# A Nanobody Interface on an XRE-Family Regulator from *Microbacterium*

The target is a transcriptional regulator with an XRE-family helix-turn-helix (HTH) domain, from *Microbacterium*; the sequence shown may be only one domain of the protein. HTH domains of this kind typically bind DNA.

Target sequence: MTTESENYGERFNAEVAADLRAARSRQRKSFPEIADTTGIPRNTLLRYFNGQRDIPMPAFGRIARALNLPVGETLDAIAQRLEQD

The binder is a nanobody, a single antibody domain that contacts its target mainly through three loops, CDR1 to CDR3.

Starting nanobody sequence: QVQLQESGGGLVMTGGSLRLSCAVSGRTSDVASVAWFRQAPGKEREFVSGMSFILGRTYSADSVKDRFTISRDKTKNTVYLQMNSLKPEDTAVYYCAASNLIGLRKFRSPERYQYWGQGTQVTVSS

Modelled complex:
Amino acid sequence: MTTESENYGERFNAEVAADLRAARSRQRKSFPEIADTTGIPRNTLLRYFNGQRDIPMPAFGRIARALNLPVGETLDAIAQRLEQD
Amino acid sequence: QVQLQESGGGLVMTGGSLRLSCAVSGRTSDVASVAWFRQAPGKEREFVSGMSFILGRTYSADSVKDRFTISRDKTKNTVYLQMNSLKPEDTAVYYCAASNLIGLRKFRSPERYQYWGQGTQVTVSS
């Protein structure tokens, strides 16, 4: 059963995942390639990119660098999107 | 790799105030959130108040939201819990906890937090 706070957390994860998927598409990188670059296991990456798991800050930093995403700006934009709902 | 040190606990009369401090040291750039939990004798640890550094949002348990305020001094890497209008039922050991997870899933659950302080006793007498 999902509470309102858990629903907000699920929405945050979905927004992070959407931004990661868009960045991967723009950079045309495969998951094996990202795993090699970041040192993050492929199955763990898939969970992050599908919004199924919260991402540790160090892992997000490594993924963002691999995908040329600005870490702070990306997280700020997601937070603002969730606040406007 | 992240250390937390609480201070500011003590004995206070009903209706009084205390400010707890949680000094965060070590790899502080990895810390995405800090929360306060408390545990009274014979009870489970319960969420009191927390702050996401990523989202800039604070969250408090309903029982304390009008009386307790969480805040942060980023220059000192310290998070505070201002406790006003204290009641005997607020008597507990208060723990500071930190998480490196950037989201909000299970934010109120102790299992989300990887780093814990040793706790500080707060006793509210009649």
């Amino acid at each position: 059963m999902t509470t309102e706070s858990e629903n907000y957390g699920e929405r945050f994860n979905a927004e992070v995942a959407a931004d990661l998927r868009a960045a991967r598409s723009r950079q045309r990188k495969s998951f094996p390639e990202i795993a090699d670059t970041t040192g993050i296991p492929r199955n763990t990456l898939l969970r992050y990119f599908n919004g199924q798991r919260d991402i540790p800050m160090p892992a997000f930093g490594r993924i963002a660098r691999a995908l040329n995403l600005p870490v702070g700006e990306t997280l700020d934009a997601i937070a603002q999107r969730l606040e406007q709902d | 790799q992240v250390q937390l040190q609480e201070s500011g606990g003590g004995l206070v009369m009903t209706g009084g105030s205390l400010r707890l401090s949680c000094a965060v040291s070590g790899r502080t750039s990895d810390v995405a959130s800090v929360a306060w939990f408390r545990q009274a004798p014979g009870k489970e640890r319960e969420f009191v108040s927390g702050m996401s550094f990523i989202l800039g949002r604070t969250y408090s348990a309903d029982s304390v939201k009008d009386r307790f305020t969480i805040s942060r001094d980023k220059t000192k890497n310290t998070v505070y819990l201002q406790m006003n209008s204290l009641k005997p039922e607020d008597t507990a050991v208060y723990y500071c906890a930190a998480s490196n997870l950037i989201g909000l899933r299970k934010f109120r659950s102790p299992e989300r937090y990887q780093y814990w302080g040793q706790g500080t006793q707060v006793t509210v007498s009649s």

Residues are numbered sequentially along each chain, not by an antibody scheme. The structures and binding effects reported here, though plausible, are computed predictions, not measurements.

The site on the target combines two surfaces. One is greasy and helical, built from Y8, F12, M57, F60, L75 and A79. The other is the loop D54-I55-P56, which continues into P58. Acidic residues E6, E10, E83 and D54 lie around them. In the starting model, binder residues I54 and L55 (CDR2) and I102 (CDR3) cover the greasy surface, while L101 and N100 (CDR3) rest on the loop. Three binder arginines face acidic groups: R57 pairs with E83, R112 pairs with D54, and R105 sits against D54.

Each variant below is compared with the parent sequence, the best design at that point.

## 1. S29->K in CDR1

The effect of S29->K on predicted binding, judged against the parent sequence, is neutral, and the parent sequence stands. Binder residue S29 lies at the rim, only just within reach of target M57, and K29 is no closer. A side chain that makes so little contact probably has little influence, even when it gains a positive charge.

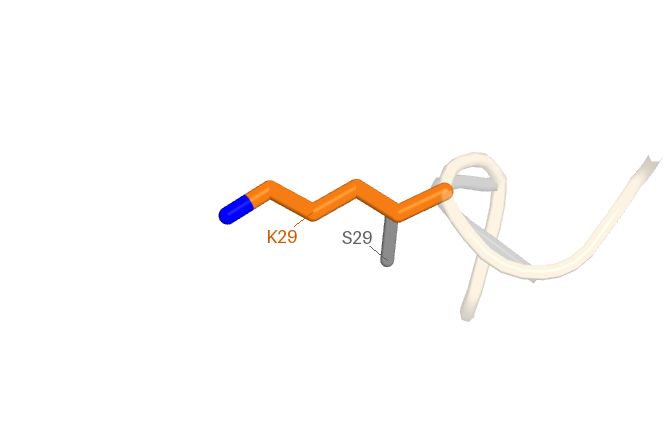
S29->K, with the old side chain in gray and the new one in orange; target residues would be blue, but none is close enough to be drawn. Here and below, any dashes link polar atoms that lie close in one sampled model; a bond that most other predictions lack is treated as absent in the text.

## 2. I102->Y in CDR3

Carrying I102->Y, the binder forms a predicted interaction with the target that is far weaker than that of the parent sequence, which is kept. I102 sits among target F12, I55, M57 and F60, and its backbone pairs with that of I55. The model gives Y102 no reliable placement. Tyrosine is larger and more polar than isoleucine, so it probably suits this greasy setting poorly.

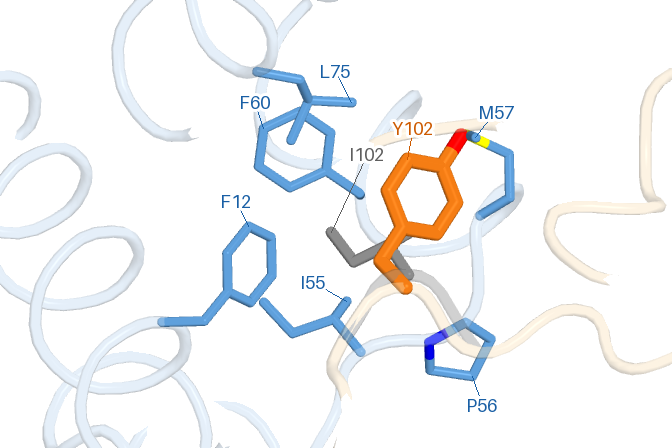
I102->Y laid onto the earlier design's pose, with target residues F12, I55, P56, M57, F60 and L75.

## 3. I54->V and R57->N in CDR2

For I54->V with R57->N, the predicted binding outlook is negative, and the parent sequence stands. I54 packs against target M57 and L75; the smaller V54 keeps L75 but exchanges M57 for F12. R57 packs on Y8 and forms a salt bridge with E83, whereas N57 only grazes both. Asparagine has no charge to offer E83, which may matter, but the two changes arrive together and their shares cannot be separated.

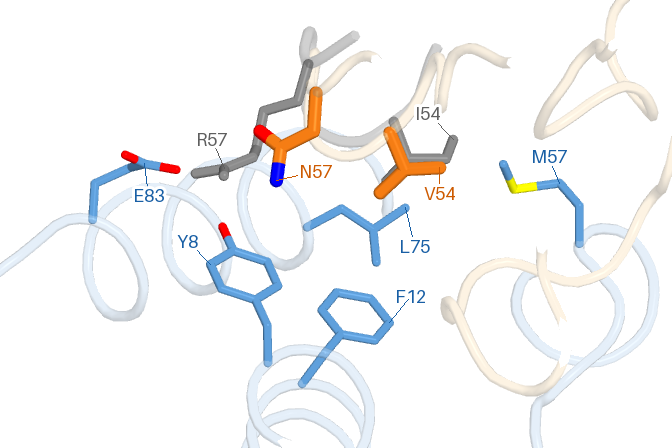
I54->V and R57->N, with target residues Y8, F12, M57, L75 and E83.

## 4. R105->Y in CDR3

The effect of R105->Y on predicted binding, judged against the parent sequence, is a large reduction, so the change is not carried forward. The R105 side chain hydrogen-bonds to the target backbone at G51 and Q52, while the residue also packs on D54 and bonds to it through its own backbone. Y105 has no dependable position in the model. A bulky aromatic ring may simply be a poor fit here.

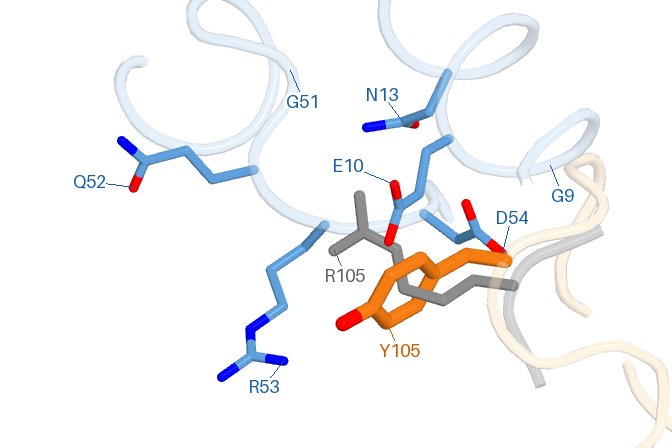
R105->Y, with target residues G9, E10, N13, G51, Q52, R53 and D54.

## 5. L55->M in CDR2

Carrying L55->M, the binder forms a predicted interaction that matches that of the parent sequence, which remains in place. L55 packs on target Y8, F12 and A79. M55 keeps the two aromatic residues and loses A79, while binder Y59 newly touches target S5. Both side chains are hydrophobic and similar in size, which probably explains the tolerance.

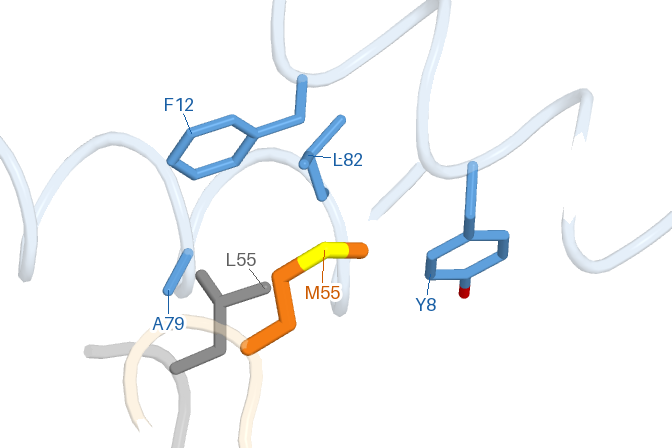
L55->M, with target residues Y8, F12, A79 and L82.

## 6. N100->E in CDR3

For N100->E, the predicted binding outlook is positive, and the variant becomes the new parent sequence. N100 packs on target P56 and pairs with M57 backbone to backbone. E100 keeps both contacts and adds packing on P58, while binder L104 gains contact with G9. The extra packing may contribute, though these contacts do not show why an acidic group in particular should help.

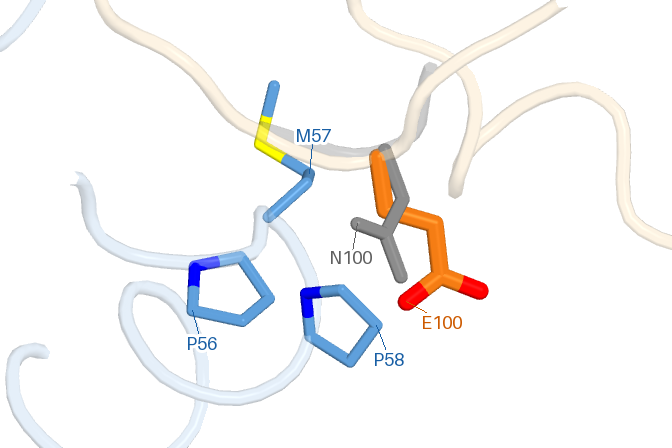
N100->E, with target residues P56, M57 and P58.

## 7. R105->T in CDR3

The effect of R105->T on predicted binding, judged against the parent sequence, is an improvement, and the change is carried forward. In this parent, R105 also forms a salt bridge with target E10. T105 gives that up, along with the bonds to G51 and Q52. It keeps the packing and backbone hydrogen bond to D54 and adds a side-chain hydrogen bond to the same residue, while the backbone of binder L104 now bonds to D54 too. A small polar side chain seems to suit this spot beside D54.

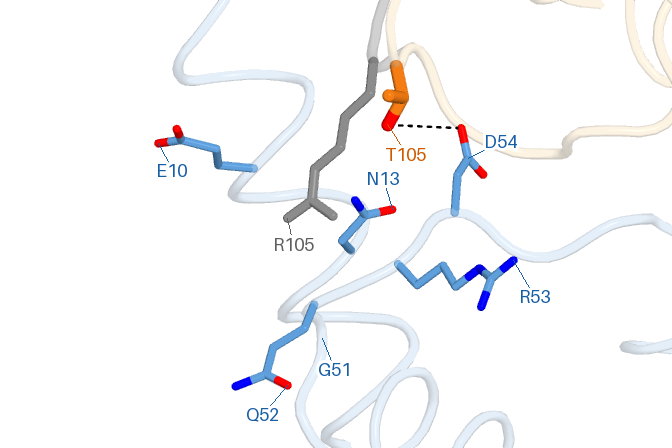
R105->T, with target residues E10, N13, G51, Q52, R53 and D54.

## 8. R57->L in CDR2

Carrying R57->L, the binder forms a predicted interaction that is far weaker than that of the parent sequence, which stands. In this parent, R57 packs on target Y8 without a modelled salt bridge to E83, and L57 packs on Y8 as well. The listed contacts therefore do not explain the drop. Loss of positive charge near an acidic residue is one possible reason.

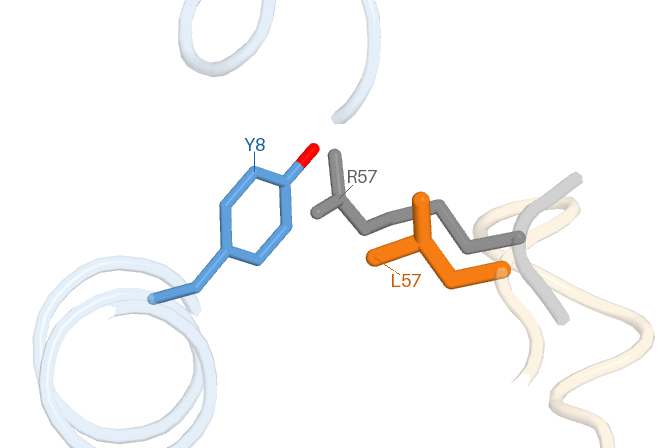
R57->L, with target residue Y8.

## 9. S29->K in CDR1 and E100->D in CDR3

For S29->K with E100->D, the predicted binding outlook is neutral, and the parent sequence is unchanged. K29 again sits at the margin of target M57. D100 preserves everything E100 does: packing on P56 and P58, and the backbone pairing with M57. Aspartate keeps the negative charge, which probably makes it a close substitute.

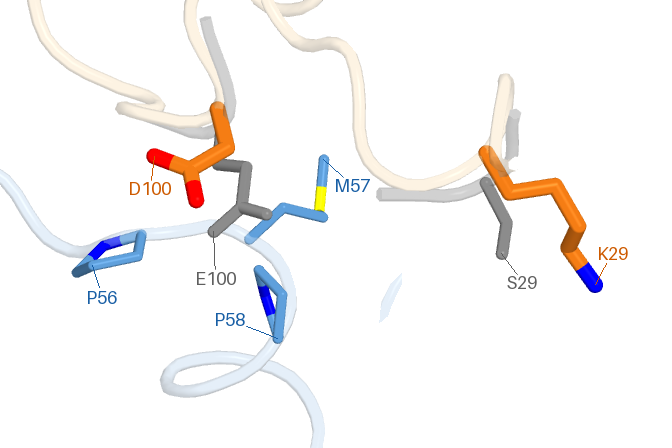
S29->K and E100->D, with target residues P56, M57 and P58.

## 10. R112->K in CDR3

The effect of R112->K on predicted binding, judged against the parent sequence, is a large reduction, and the change is dropped. The salt bridge to target D54 survives, as expected when one basic residue replaces another. What disappears are the backbone hydrogen bonds from binder L104 and T105 to D54. Their loss may be part of the reason.

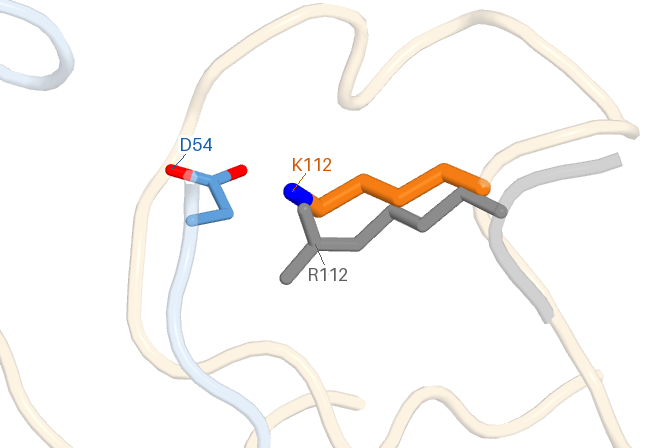
R112->K, with target residue D54.

## 11. L104->I and R112->K in CDR3

Carrying L104->I and R112->K, the binder forms a predicted interaction that is far weaker than that of the parent sequence, which is retained. I104 still packs on target Y8 and G9, and K112 still pairs with D54, but the backbone bond from position 104 and both T105 hydrogen bonds to D54 are gone. Since R112->K alone fares just as badly in this parent, the effect of L104->I remains unknown.

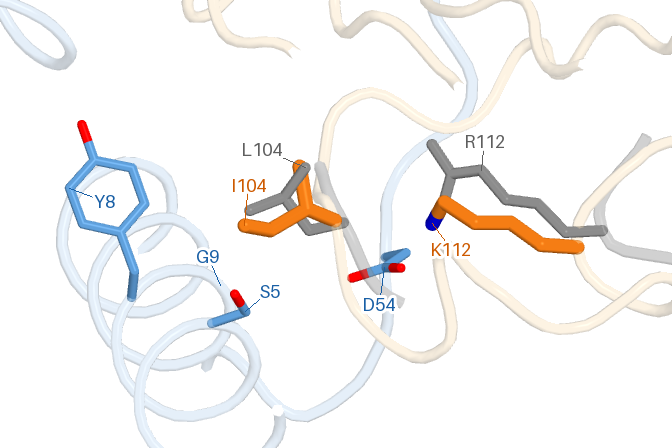
L104->I and R112->K, with target residues S5, Y8, G9 and D54.

## 12. A32->F in CDR1

For A32->F, the predicted binding outlook is negative, and the parent sequence stands. A32 scarcely meets target M57, while F32 packs on it. Binder R57 also regains its salt bridge with E83, and F107 reaches S5. Against this, I54 loses F12, E100 loses P56, and L104 loses its bond to D54. The large ring may gain its own contact by disturbing its neighbours.

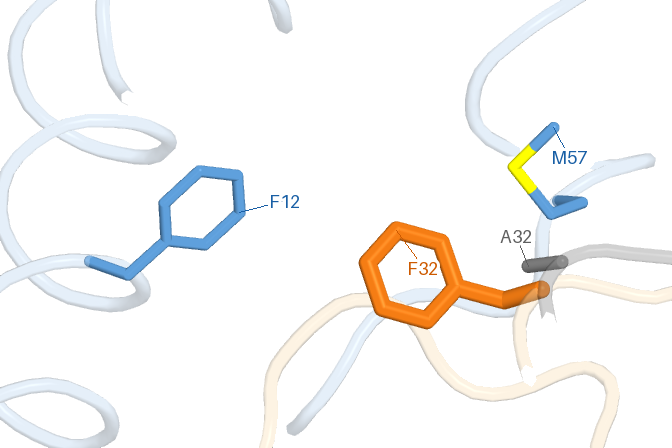
A32->F, with target residues F12 and M57.

## 13. L101->R in CDR3

The effect of L101->R on predicted binding, judged against the parent sequence, is a large reduction, so L101 stays. L101 packs on target D54 and P56, and R101 cannot be placed with confidence. Acidic D54 might seem to invite an arginine, but a long charged side chain is probably a poor replacement for leucine's greasy contact with the proline.

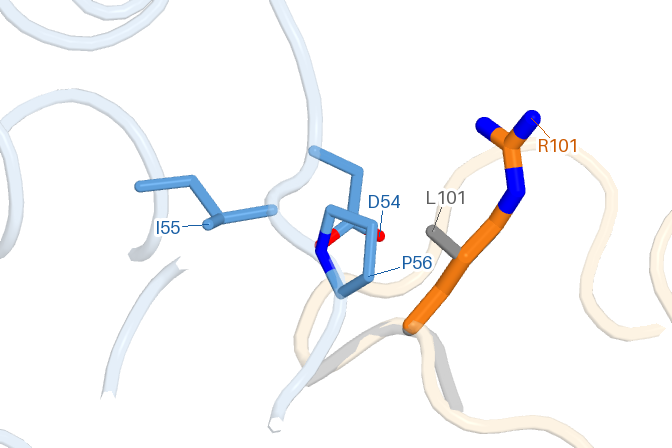
L101->R laid onto the earlier design's pose, with target residues D54, I55 and P56.

## 14. R57->W in CDR2 and L104->H in CDR3

Carrying R57->W and L104->H, the binder forms a predicted interaction that is far weaker than that of the parent sequence, which is kept. R57 packs on target Y8; L104 packs on Y8 and G9 and bonds to D54 through its backbone. Neither replacement settles into a trustworthy position. Tryptophan removes a positive charge and histidine is more polar than leucine, but the result cannot be divided between them.

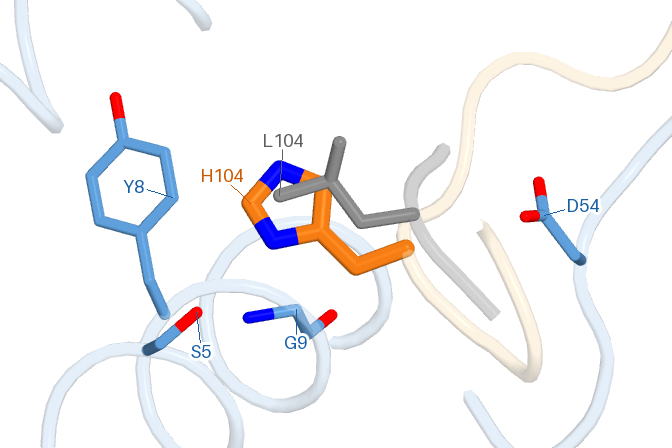
L104->H, from the variant with R57->W, laid onto the earlier design's pose, with target residues S5, Y8, G9 and D54.

## 15. R57->Y in CDR2

For R57->Y, the predicted binding outlook is strongly negative, and the parent sequence stands. Y57 holds no lasting contact with the target, even though aromatic Y8 is nearby. Binder I54 also loses F12, and L104 loses its backbone bond to D54. As with leucine, the missing positive charge may matter.

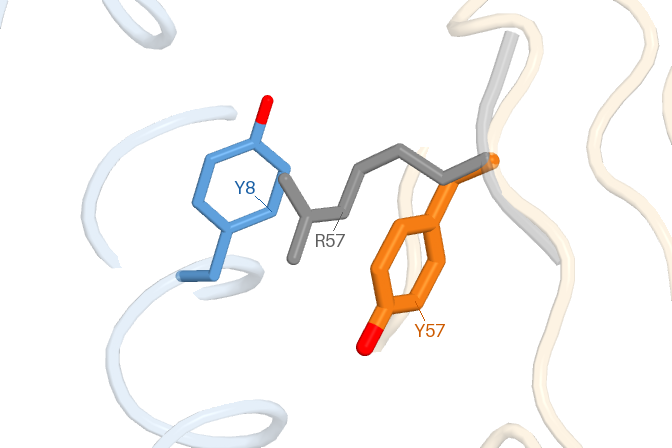
R57->Y, with target residue Y8.

## 16. E100->R in CDR3

The effect of E100->R on predicted binding, judged against the parent sequence, is a large reduction, and the change is not kept. R100 retains the backbone pairing with target M57 but loses the packing on P56 and P58. Binder R57 regains its salt bridge with E83, evidently without compensating. Reversing the charge appears unfavorable here.

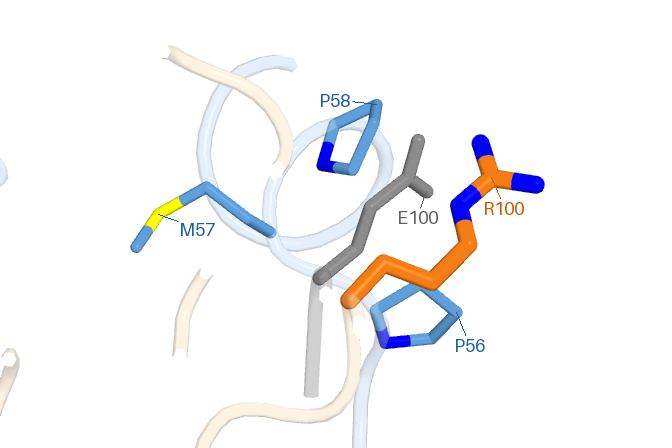
E100->R, with target residues P56, M57 and P58.

## 17. E100->D and R112->K in CDR3

Carrying E100->D and R112->K, the binder forms a predicted interaction that is stronger than that of the parent sequence, and the variant replaces it. D100 keeps the contacts of E100, and K112 keeps the salt bridge with target D54. Elsewhere, binder T105 adds packing on G9 and E10, and R108 gains a salt bridge with E6, while I54 loses L75 and L104 loses Y8. The new charge pair may help. Because R112->K is strongly unfavorable alone, its effect seems to depend on position 100, though the contacts do not show how.

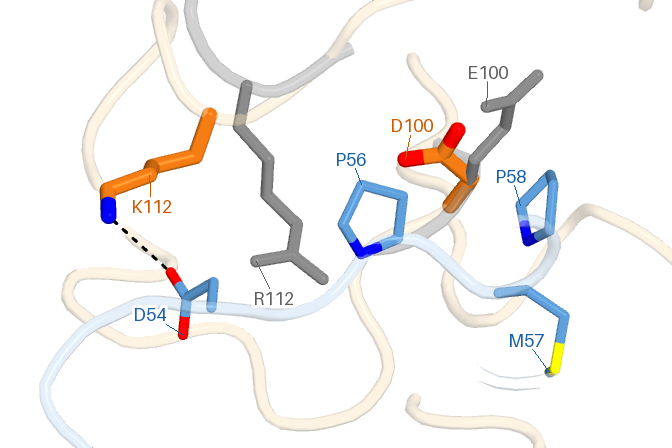
E100->D and R112->K, with target residues D54, P56, M57 and P58.

## The final design

This last variant is the overall best, with a predicted improvement over the starting nanobody that is large. It differs from the start by N100->D, R105->T and R112->K, all in CDR3.

Final nanobody sequence: QVQLQESGGGLVMTGGSLRLSCAVSGRTSDVASVAWFRQAPGKEREFVSGMSFILGRTYSADSVKDRFTISRDKTKNTVYLQMNSLKPEDTAVYYCAASDLIGLTKFRSPEKYQYWGQGTQVTVSS

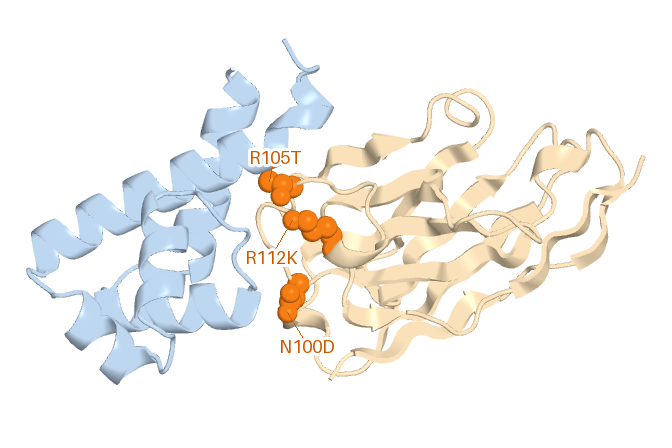
The whole final complex, with the target in pale blue, the binder in pale orange, and the side chains that differ from the start as orange spheres.

## What this target wants from a binder

The predictions favor a CDR3 that holds the D54-to-P58 stretch while greasy side chains cover the neighbouring helices. Position 102 calls for a compact hydrophobic residue such as isoleucine among F12, I55, M57 and F60; tyrosine is strongly disfavored. Position 101 favors leucine against P56 and D54, not arginine.

Position 100 favors an acidic residue beside P56 and P58. Glutamate improves on asparagine, aspartate appears equivalent where it is tested with S29->K, and arginine is poor. Position 105 favors small, polar threonine next to D54 over arginine, and arginine over tyrosine.

In CDR2, position 57 favors arginine: leucine and tyrosine each fail alone, and asparagine and tryptophan appear only in unfavorable pairs. A positive charge near E83 is a plausible need, though the salt bridge is not always modelled. Position 55 accepts leucine or methionine over Y8 and F12. Isoleucine at 54 remains the safer choice, since valine is never tested alone.

Position 112 needs a basic residue for D54 in every model, but which one depends on context: lysine is unfavorable with glutamate at 100 and favorable with aspartate. Such coupling is a reason to retest a rejected change after its neighbours change. At the CDR1 edge, position 29 matters little, while a bulky phenylalanine at 32 is best avoided. At 104, leucine remains the default, as its alternatives are tested only in combination.